# Mutating a nanobody against an archaeal PIN domain

The target is a PIN domain-containing protein from a Candidatus Bathyarchaeota archaeon. Its binding site is mostly helical, with a hydrophobic patch bordered by charged side chains. The binder is a 124-residue nanobody, numbered sequentially along its chain. Every structure and outcome here is a model's prediction, untested by experiment.

Target sequence: MSYVFDSSSILEALSRGVVRALSGQYTVELARFELNNILWKRRTLLKDIGDEELTRLAKVLKRVLDLMNVVNIRCHEEAVLDVAWRLNLTFYDASYVYVAREKGLPLVTEDRKLKLRADGYVEVLSLDDLL

Starting nanobody: QVQLQESGGGLVQPGGSLRLSCAASGRNDSLDVMGWFRQAPGKGREFVASINLFIDKTDYTDSVKGRFTISRDNAKNTMYLQMNNLKPEDTATYYCARKSVFRAGNTEESYDHWGQGTQVTVSS

This is the structural model for those sequences.
Amino acid sequence: MSYVFDSSSILEALSRGVVRALSGQYTVELARFELNNILWKRRTLLKDIGDEELTRLAKVLKRVLDLMNVVNIRCHEEAVLDVAWRLNLTFYDASYVYVAREKGLPLVTEDRKLKLRADGYVEVLSLDDLL
Amino acid sequence: QVQLQESGGGLVQPGGSLRLSCAASGRNDSLDVMGWFRQAPGKGREFVASINLFIDKTDYTDSVKGRFTISRDNAKNTMYLQMNNLKPEDTATYYCARKSVFRAGNTEESYDHWGQGTQVTVSS
Repeated sequence: MSYVFDSSSILEALSRGVVRALSGQYTVELARFELNNILWKRRTLLKDIGDEELTRLAKVLKRVLDLMNVVNIRCHEEAVLDVAWRLNLTFYDASYVYVAREKGLPLVTEDRKLKLRADGYVEVLSLDDLL
Repeated sequence: QVQLQESGGGLVQPGGSLRLSCAASGRNDSLDVMGWFRQAPGKGREFVASINLFIDKTDYTDSVKGRFTISRDNAKNTMYLQMNNLKPEDTATYYCARKSVFRAGNTEESYDHWGQGTQVTVSS
């Protein structure tokens, strides 16, 4: 069974050491930006990692995303906007929901608000539901 | 399940030494940070030391620098805390803990797996 993972569920899988659950699964190109921005915040705002660790963690994220099917929403922006205002989501969250809907796949997220708003439109699961 | 088991606690005189061990059952993950925390009666768990297995870098709280050394044995999946020149204020229950390198901070909330604790008492 295939699934669409958002950045929160990808990060949770990494944190639990269960990255194998991501192999061959789907995500949206936005996850690349969201995950790397988390690293940027840790280096720049929290200052709890140095330059070497930042670079090495970024390589880990790249390798994980290379194991996945990363989808973009190019030419579908109007459809994503429709999902966003229909479900009261940000355009960012709606991009994951749109891709899950179009592929007929469940969305995997750790974001409770996203689950509440998207459940019923697509099937929404947590990482715990898969493991 | 990942489980952590501490050992090596005991009663020691001021100026003495102890070595704590933390055996991990389950997987060895190079994306882990392993840590030691301690808790004196009536206080919260405070960070003591950590070893980041991903970049092989150690960190220590100021009060133990130069006296405590965290290390690991890759073959045995075991972490150690060598505690030298022990002082009465080091008396506490010592806990082994684990977090992912993807979790920020060295607080009780950032670590997601904990051992049962081992008592260290430094007394005349």

Initially, the binder's CDR3 loop sets Phe102 against target Leu11, Leu14, Leu57, Val60 and Leu61, while its Arg103 forms a salt bridge with target Glu12. CDR2 meets the helix bearing target Glu53 and Arg56. All mutations are in the binder, and each candidate is compared with the template, the best design so far.

## Asp29Leu + Ile55Gln + Val101Glu + Phe102Val

What do these mutations do to predicted affinity? They lower it sharply, and no reliable binding pose emerges. In the template, Asp29 grazes target Gly17, Ile55 lies against Glu53 and Arg56, and Val101 touches Leu57. Shrinking Phe102 probably underfills the hydrophobic patch, and Glu101 brings charge to its edge, though neither effect is isolated.

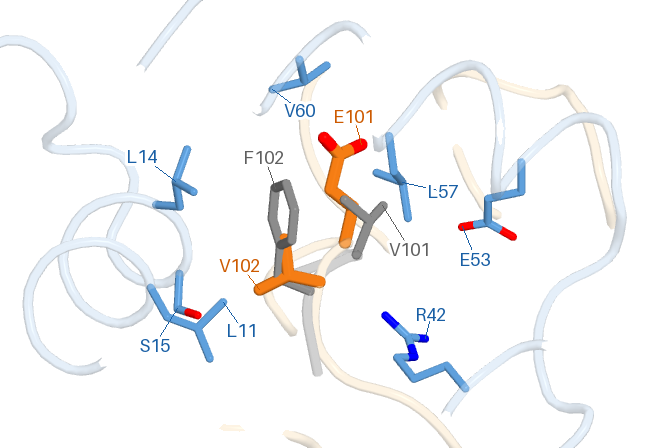
Phe102Val and Val101Glu overlaid on the template's pose near target Leu14, Arg42 and Leu57, with old side chains gray, new ones orange and target residues blue. Dashes in these pictures mark polar contacts in a single prediction; the text goes by what most predictions agree on, which may be fewer bonds.

## Arg27Gln + Phe54Ala + Ser100Thr + Ala104Leu

If built, would this candidate be expected to beat the template? Probably not; it falls far short, with no dependable pose. Alanine cannot cover target Arg56, Leu57 and Val60 as Phe54 does. Enlarging Ser100 and Ala104 may also crowd their respective target partners, Ser15 and Arg42.

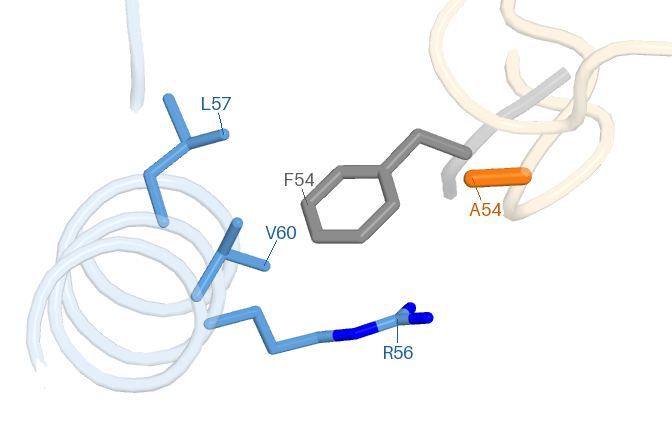
Phe54Ala overlaid on the template's pose beside target Arg56, Leu57 and Val60.

## Asn28Asp + Leu31Ile

Is the binder with this CDR1 pair predicted to be weaker or stronger? Much weaker, and its placement becomes uncertain. Asn28 has no steady target contact, and Leu31 touches only target Val60. These contacts do not explain so large a loss from such conservative mutations.

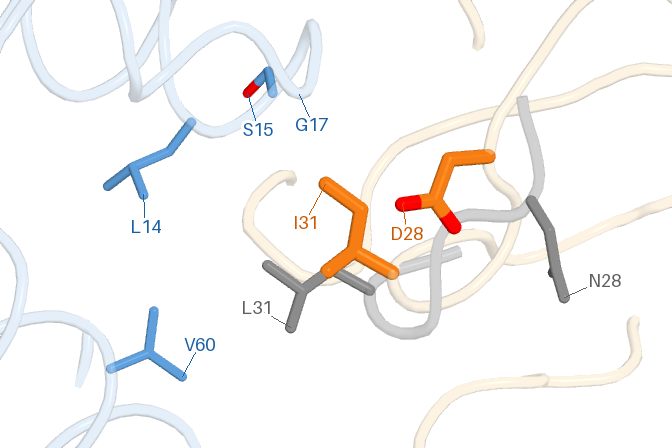
Leu31Ile and Asn28Asp with target Leu14, Ser15, Gly17 and Val60.

## Ser100Tyr + Val101Tyr

Would these two tyrosines count as affinity-maturing? No, they severely erode predicted affinity, leaving no credible pose. Ser100 sits against target Ser15, while Val101 touches Leu57 and hydrogen-bonds through its backbone to Arg42. Two large rings may not fit where these small residues lead into Phe102.

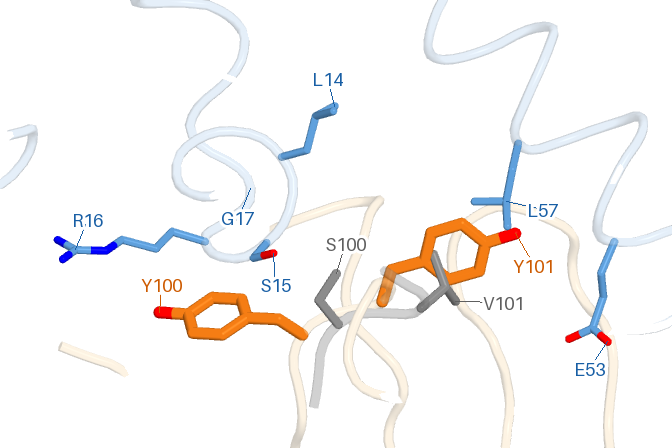
Val101Tyr and Ser100Tyr near target Ser15, Glu53 and Leu57.

## Arg27His + Phe54Asp

Where does this candidate stand in predicted binding? About level with the template, which stays. Asp54 gives up the phenylalanine's contacts with target Leu57 and Val60 and its backbone bond to Arg56, but forms a salt bridge with that arginine. His27 loses faint contacts with target Arg16 and Gly17.

Elsewhere, binder Lys57 pairs with target Glu53, Arg98 loses its hydrogen bond to Ser15, and Lys99 approaches the like-charged Arg42. Gains and losses seem to cancel.

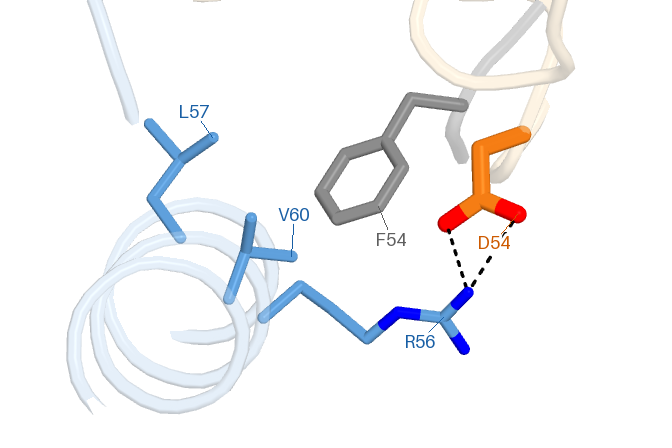
Phe54Asp beside target Arg56, Leu57 and Val60.

## Arg27His + Asp29Asn + Val101Glu + Gly105Lys

How does this set affect modelled affinity? It lowers it greatly, and the pose is unresolved. Glu101 again puts an acid where valine meets target Leu57. Gly105, whose backbone bonds to target Asp48, becomes a less flexible lysine. Either could matter more than the peripheral CDR1 mutations.

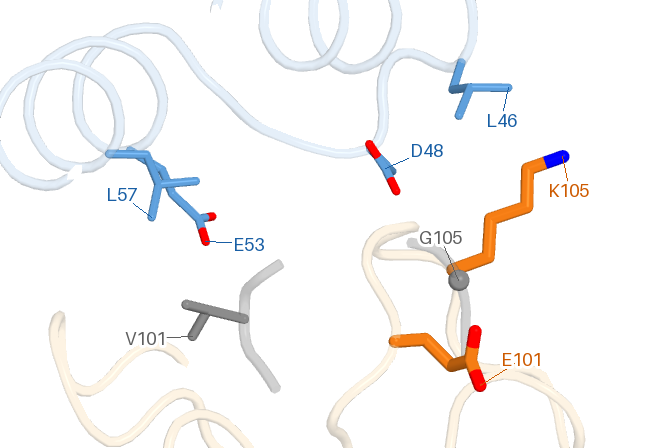
Val101Glu and Gly105Lys overlaid on the template's pose near target Leu46, Asp48, Glu53 and Leu57.

## Phe102Met + Arg103Phe

Would this pair be expected to outbind the template? Probably not; it trails badly and finds no convincing pose. Methionine is hydrophobic but offers the target's leucines no broad, rigid ring, and Phe103 cannot form the salt bridge with Glu12. Both losses are plausible causes.

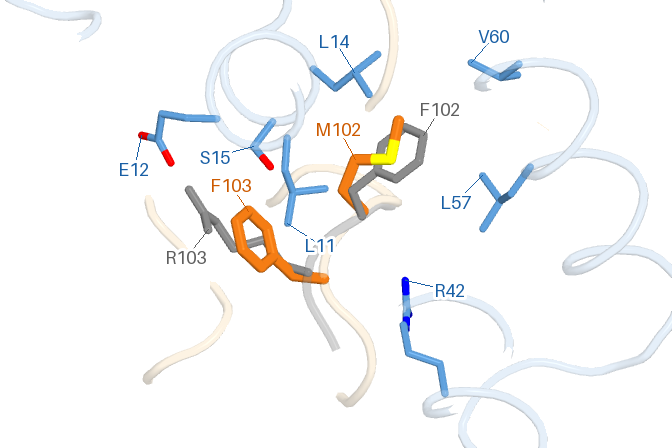
Phe102Met and Arg103Phe overlaid on the template's pose near target Leu11, Glu12, Leu14 and Leu57.

## Phe54Leu + Ala104Pro

Weaker or stronger, by prediction, with these two mutations? Neither, so the template stays. Leu54 keeps the backbone bond to target Arg56 and contact with Leu57, losing Val60. Pro104 only brushes target Arg42 and Asp48, while binder Ile55 gains contact with Glu52. Position 54 apparently does not need a ring.

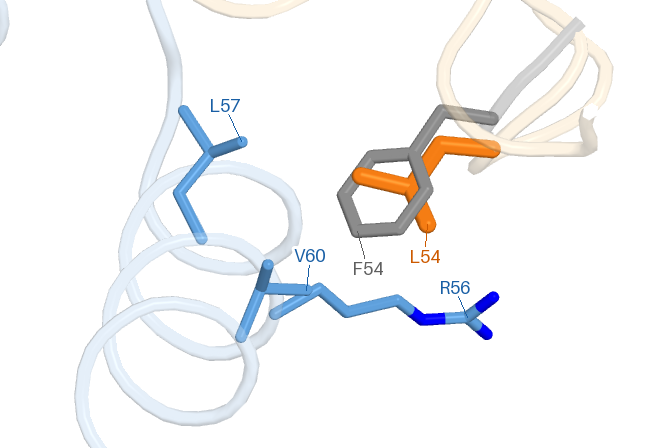
Phe54Leu beside target Arg56, Leu57 and Val60.

## Leu31Arg + Phe54Tyr + Ile55Thr + Arg98Glu

Does this combination mature predicted affinity? No, it erodes it heavily, and the binder has no trustworthy placement. Arg31 and Tyr54 bring polar groups to positions facing target Val60, and Thr55 offers Glu53 and Arg56 less hydrocarbon. Glu98 cannot donate the arginine's hydrogen bond to the Ser15 backbone. Their individual costs are unknown.

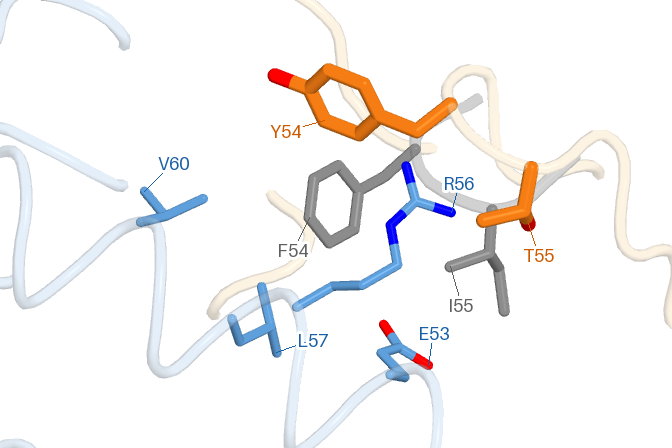
Phe54Tyr and Ile55Thr overlaid on the template's pose near target Glu53, Arg56 and Val60.

## Ile55Val + Ala104Pro

Where does this pair put the binder in predicted affinity? Ahead, and both mutations enter the template. Val55 still lies against target Glu53 and Arg56, Pro104 keeps the contact with Arg42, and binder Leu31 loses Val60. The contacts do not explain the gain; proline may stiffen CDR3, but it brought no net benefit alongside Leu54.

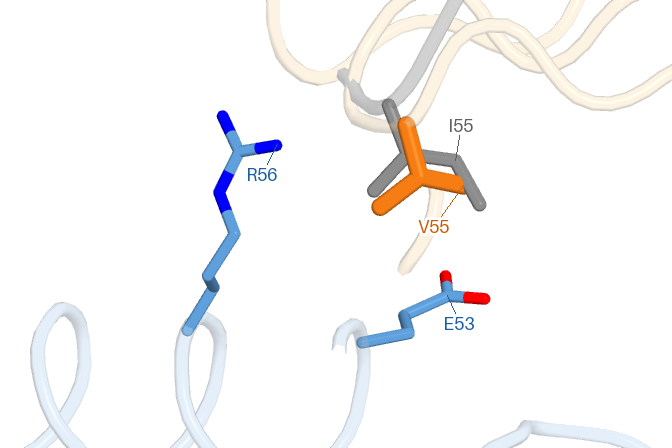
Ile55Val beside target Glu53 and Arg56.

## Ser100Arg + Phe102Thr

What happens to computed affinity with these mutations? It plunges, with no settled pose. Small, polar threonine is probably a poor substitute for Phe102 among the target's leucines. Arg100 adds bulk at target Ser15 and positive charge near Arg16.

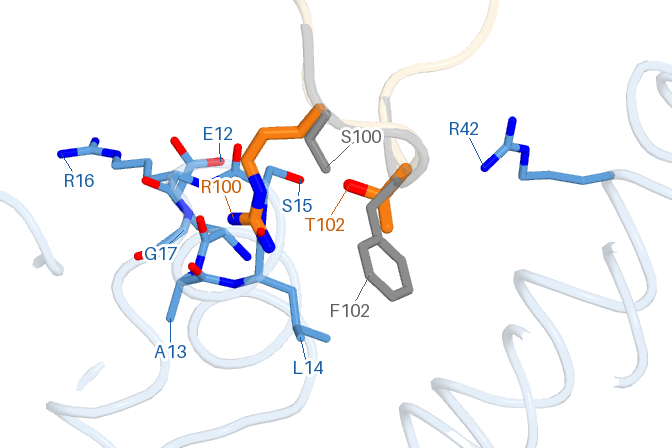
Phe102Thr and Ser100Arg overlaid on the template's pose near target Leu14, Ser15, Arg16 and Arg42.

## Arg27Ile + Ser100Ile

Would a binder with these isoleucines be expected to surpass the template? Probably not; it falls far behind and lacks a reliable pose. Arg27 only skims target Arg16 and Gly17, so suspicion falls on Ser100, against Ser15. Threonine, tyrosine, arginine and isoleucine there all accompany large losses, suggesting tight space, though none is tried alone.

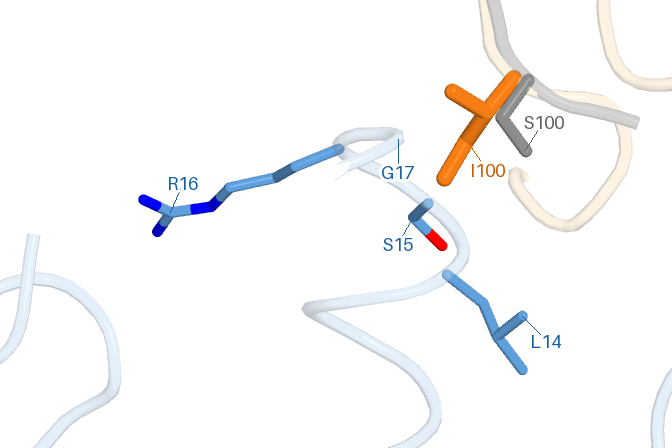
Ser100Ile overlaid on the template's pose near target Leu14, Ser15, Arg16 and Gly17.

## Leu53Ser + Phe54Asp + Val101Ile + Phe102Trp

Is this candidate modelled as weaker or stronger? Stronger, and all four mutations carry forward. Trp102 keeps the phenylalanine's hydrophobic partners and adds target Ser15. Ile101 retains the backbone bond to Arg42 and reaches Ile49 and Leu57. Larger hydrophobic side chains may fill this surface better.

The pose also shifts, further complicating credit. Ser53 grazes target Glu53, and Asp54 moves from Arg56 to bond through its backbone with Glu53, despite their like charges. Binder Asn52 gains a hydrogen bond to the Asp48 backbone and Leu31 meets Arg56, while Val55 leaves Glu53.

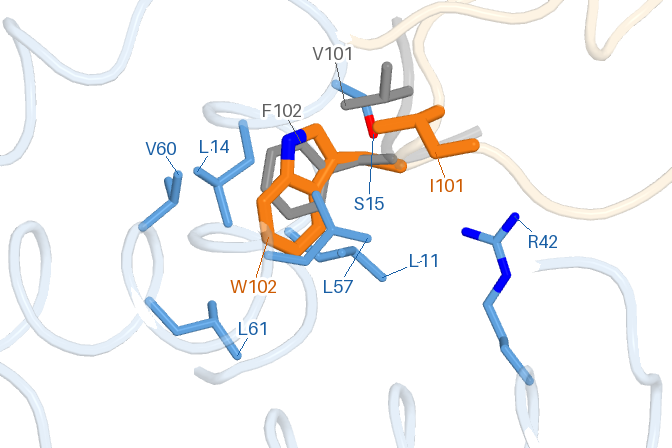
Phe102Trp and Val101Ile with target Leu11, Leu14, Ser15, Arg42, Leu57, Val60 and Leu61.

## Lys57Pro + Pro104Ala

Would this pair be considered affinity-maturing? Yes, predicted affinity rises, and both mutations join the template. In CDR2, Pro57 gives up the lysine's hydrogen bond to the target Lys47 backbone and its contact with Gly50, but stays against Asp48 and Ile49. The restored Ala104 still touches target Arg42.

Binder Asp54 trades its backbone bond to Glu53 for a salt bridge with Arg56. That pairing, or a more rigid CDR2, may underlie the gain.

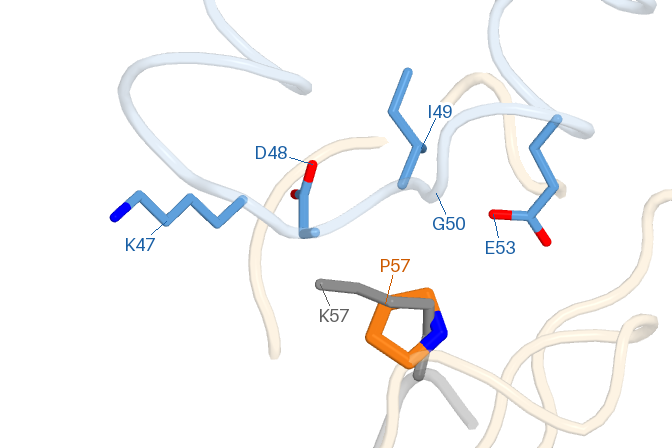
Lys57Pro beside target Lys47, Asp48, Ile49, Gly50 and Glu53.

## Asp54Leu + Ala104Pro

Where does this candidate rank in predicted binding? Behind the template. Leu54 escapes the repulsion from target Glu52 and Glu53, but loses the Arg56 salt bridge and rests a nonpolar side chain against those acids. Pro104 keeps the contact with Arg42. Leucine, tolerated in the earlier pose, may suit this charged setting less, though proline could share the cost.

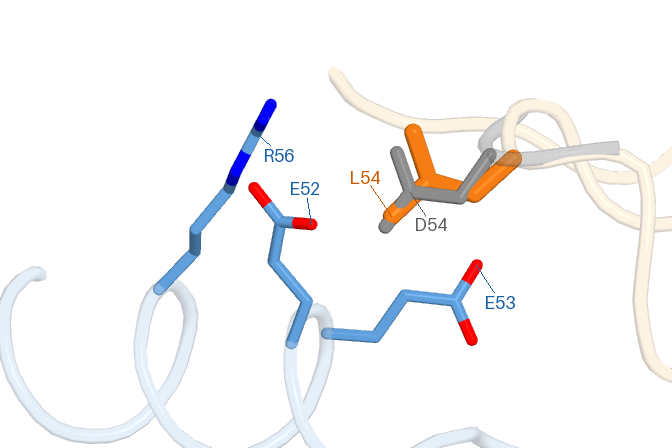
Asp54Leu beside target Glu52, Glu53 and Arg56.

## Ser30Gln + Asp54Gln

What do these glutamines do to predicted affinity? They leave it about unchanged, so the template stays. Gln54 lies against target Glu53, shedding both the repulsion and the salt bridge. Gln30 hydrogen-bonds to the target Leu14 backbone, where serine had no steady contact. The salt bridge thus seems dispensable, at least with these compensations.

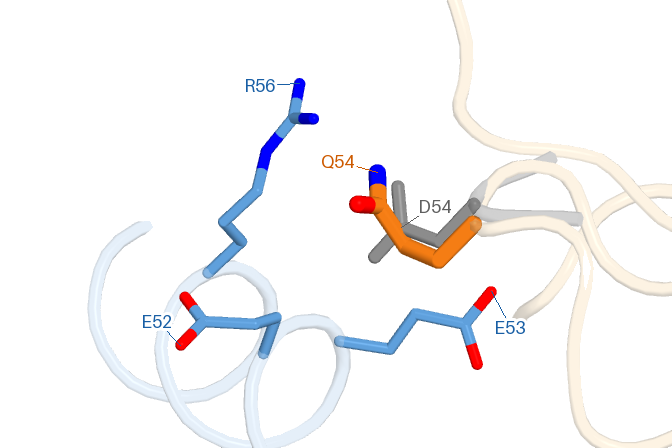
Asp54Gln beside target Glu52, Glu53 and Arg56.

## The final design

The best design overall carries Leu53Ser + Phe54Asp + Ile55Val + Lys57Pro + Val101Ile + Phe102Trp. It is predicted to bind far better than the starting nanobody, although its modelled interface is only moderately confident.

Final nanobody: QVQLQESGGGLVQPGGSLRLSCAASGRNDSLDVMGWFRQAPGKGREFVASINSDVDPTDYTDSVKGRFTISRDNAKNTMYLQMNNLKPEDTATYYCARKSIWRAGNTEESYDHWGQGTQVTVSS

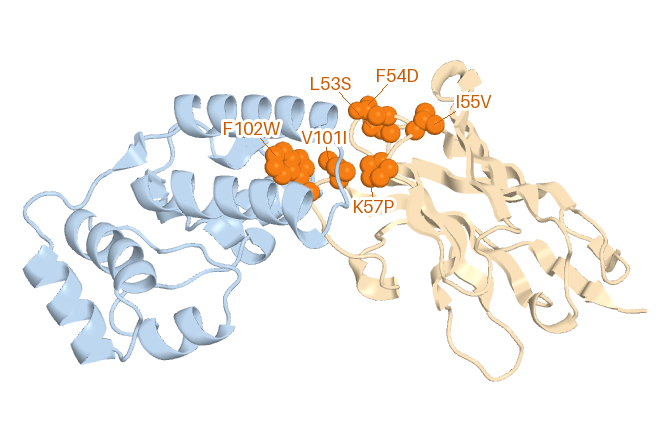
The final complex, with the target pale blue, the binder pale orange and side chains that differ from the start as orange spheres.

## What this target wants

The predictions favor a large aromatic at binder position 102, tryptophan in the best design, against target Leu11, Leu14, Leu57, Val60 and Leu61. Beside it they favor a branched hydrophobic residue at 101, with its backbone bonded to Arg42, a small serine at 100 against Ser15, and Arg103 paired with Glu12. Alanine suffices at 104.

In CDR2, they favor Asn52 bonding to target Asp48 and Glu53, and Pro57 against Asp48 and Ile49. In the final pose, position 54 appears to prefer a polar residue, aspartate or glutamine, near Glu53 and Arg56.

They disfavor nonaromatic residues at 102, glutamate or tyrosine at 101, and anything larger than serine at 100. Since every candidate combines mutations, these preferences are inferred from patterns rather than established one residue at a time.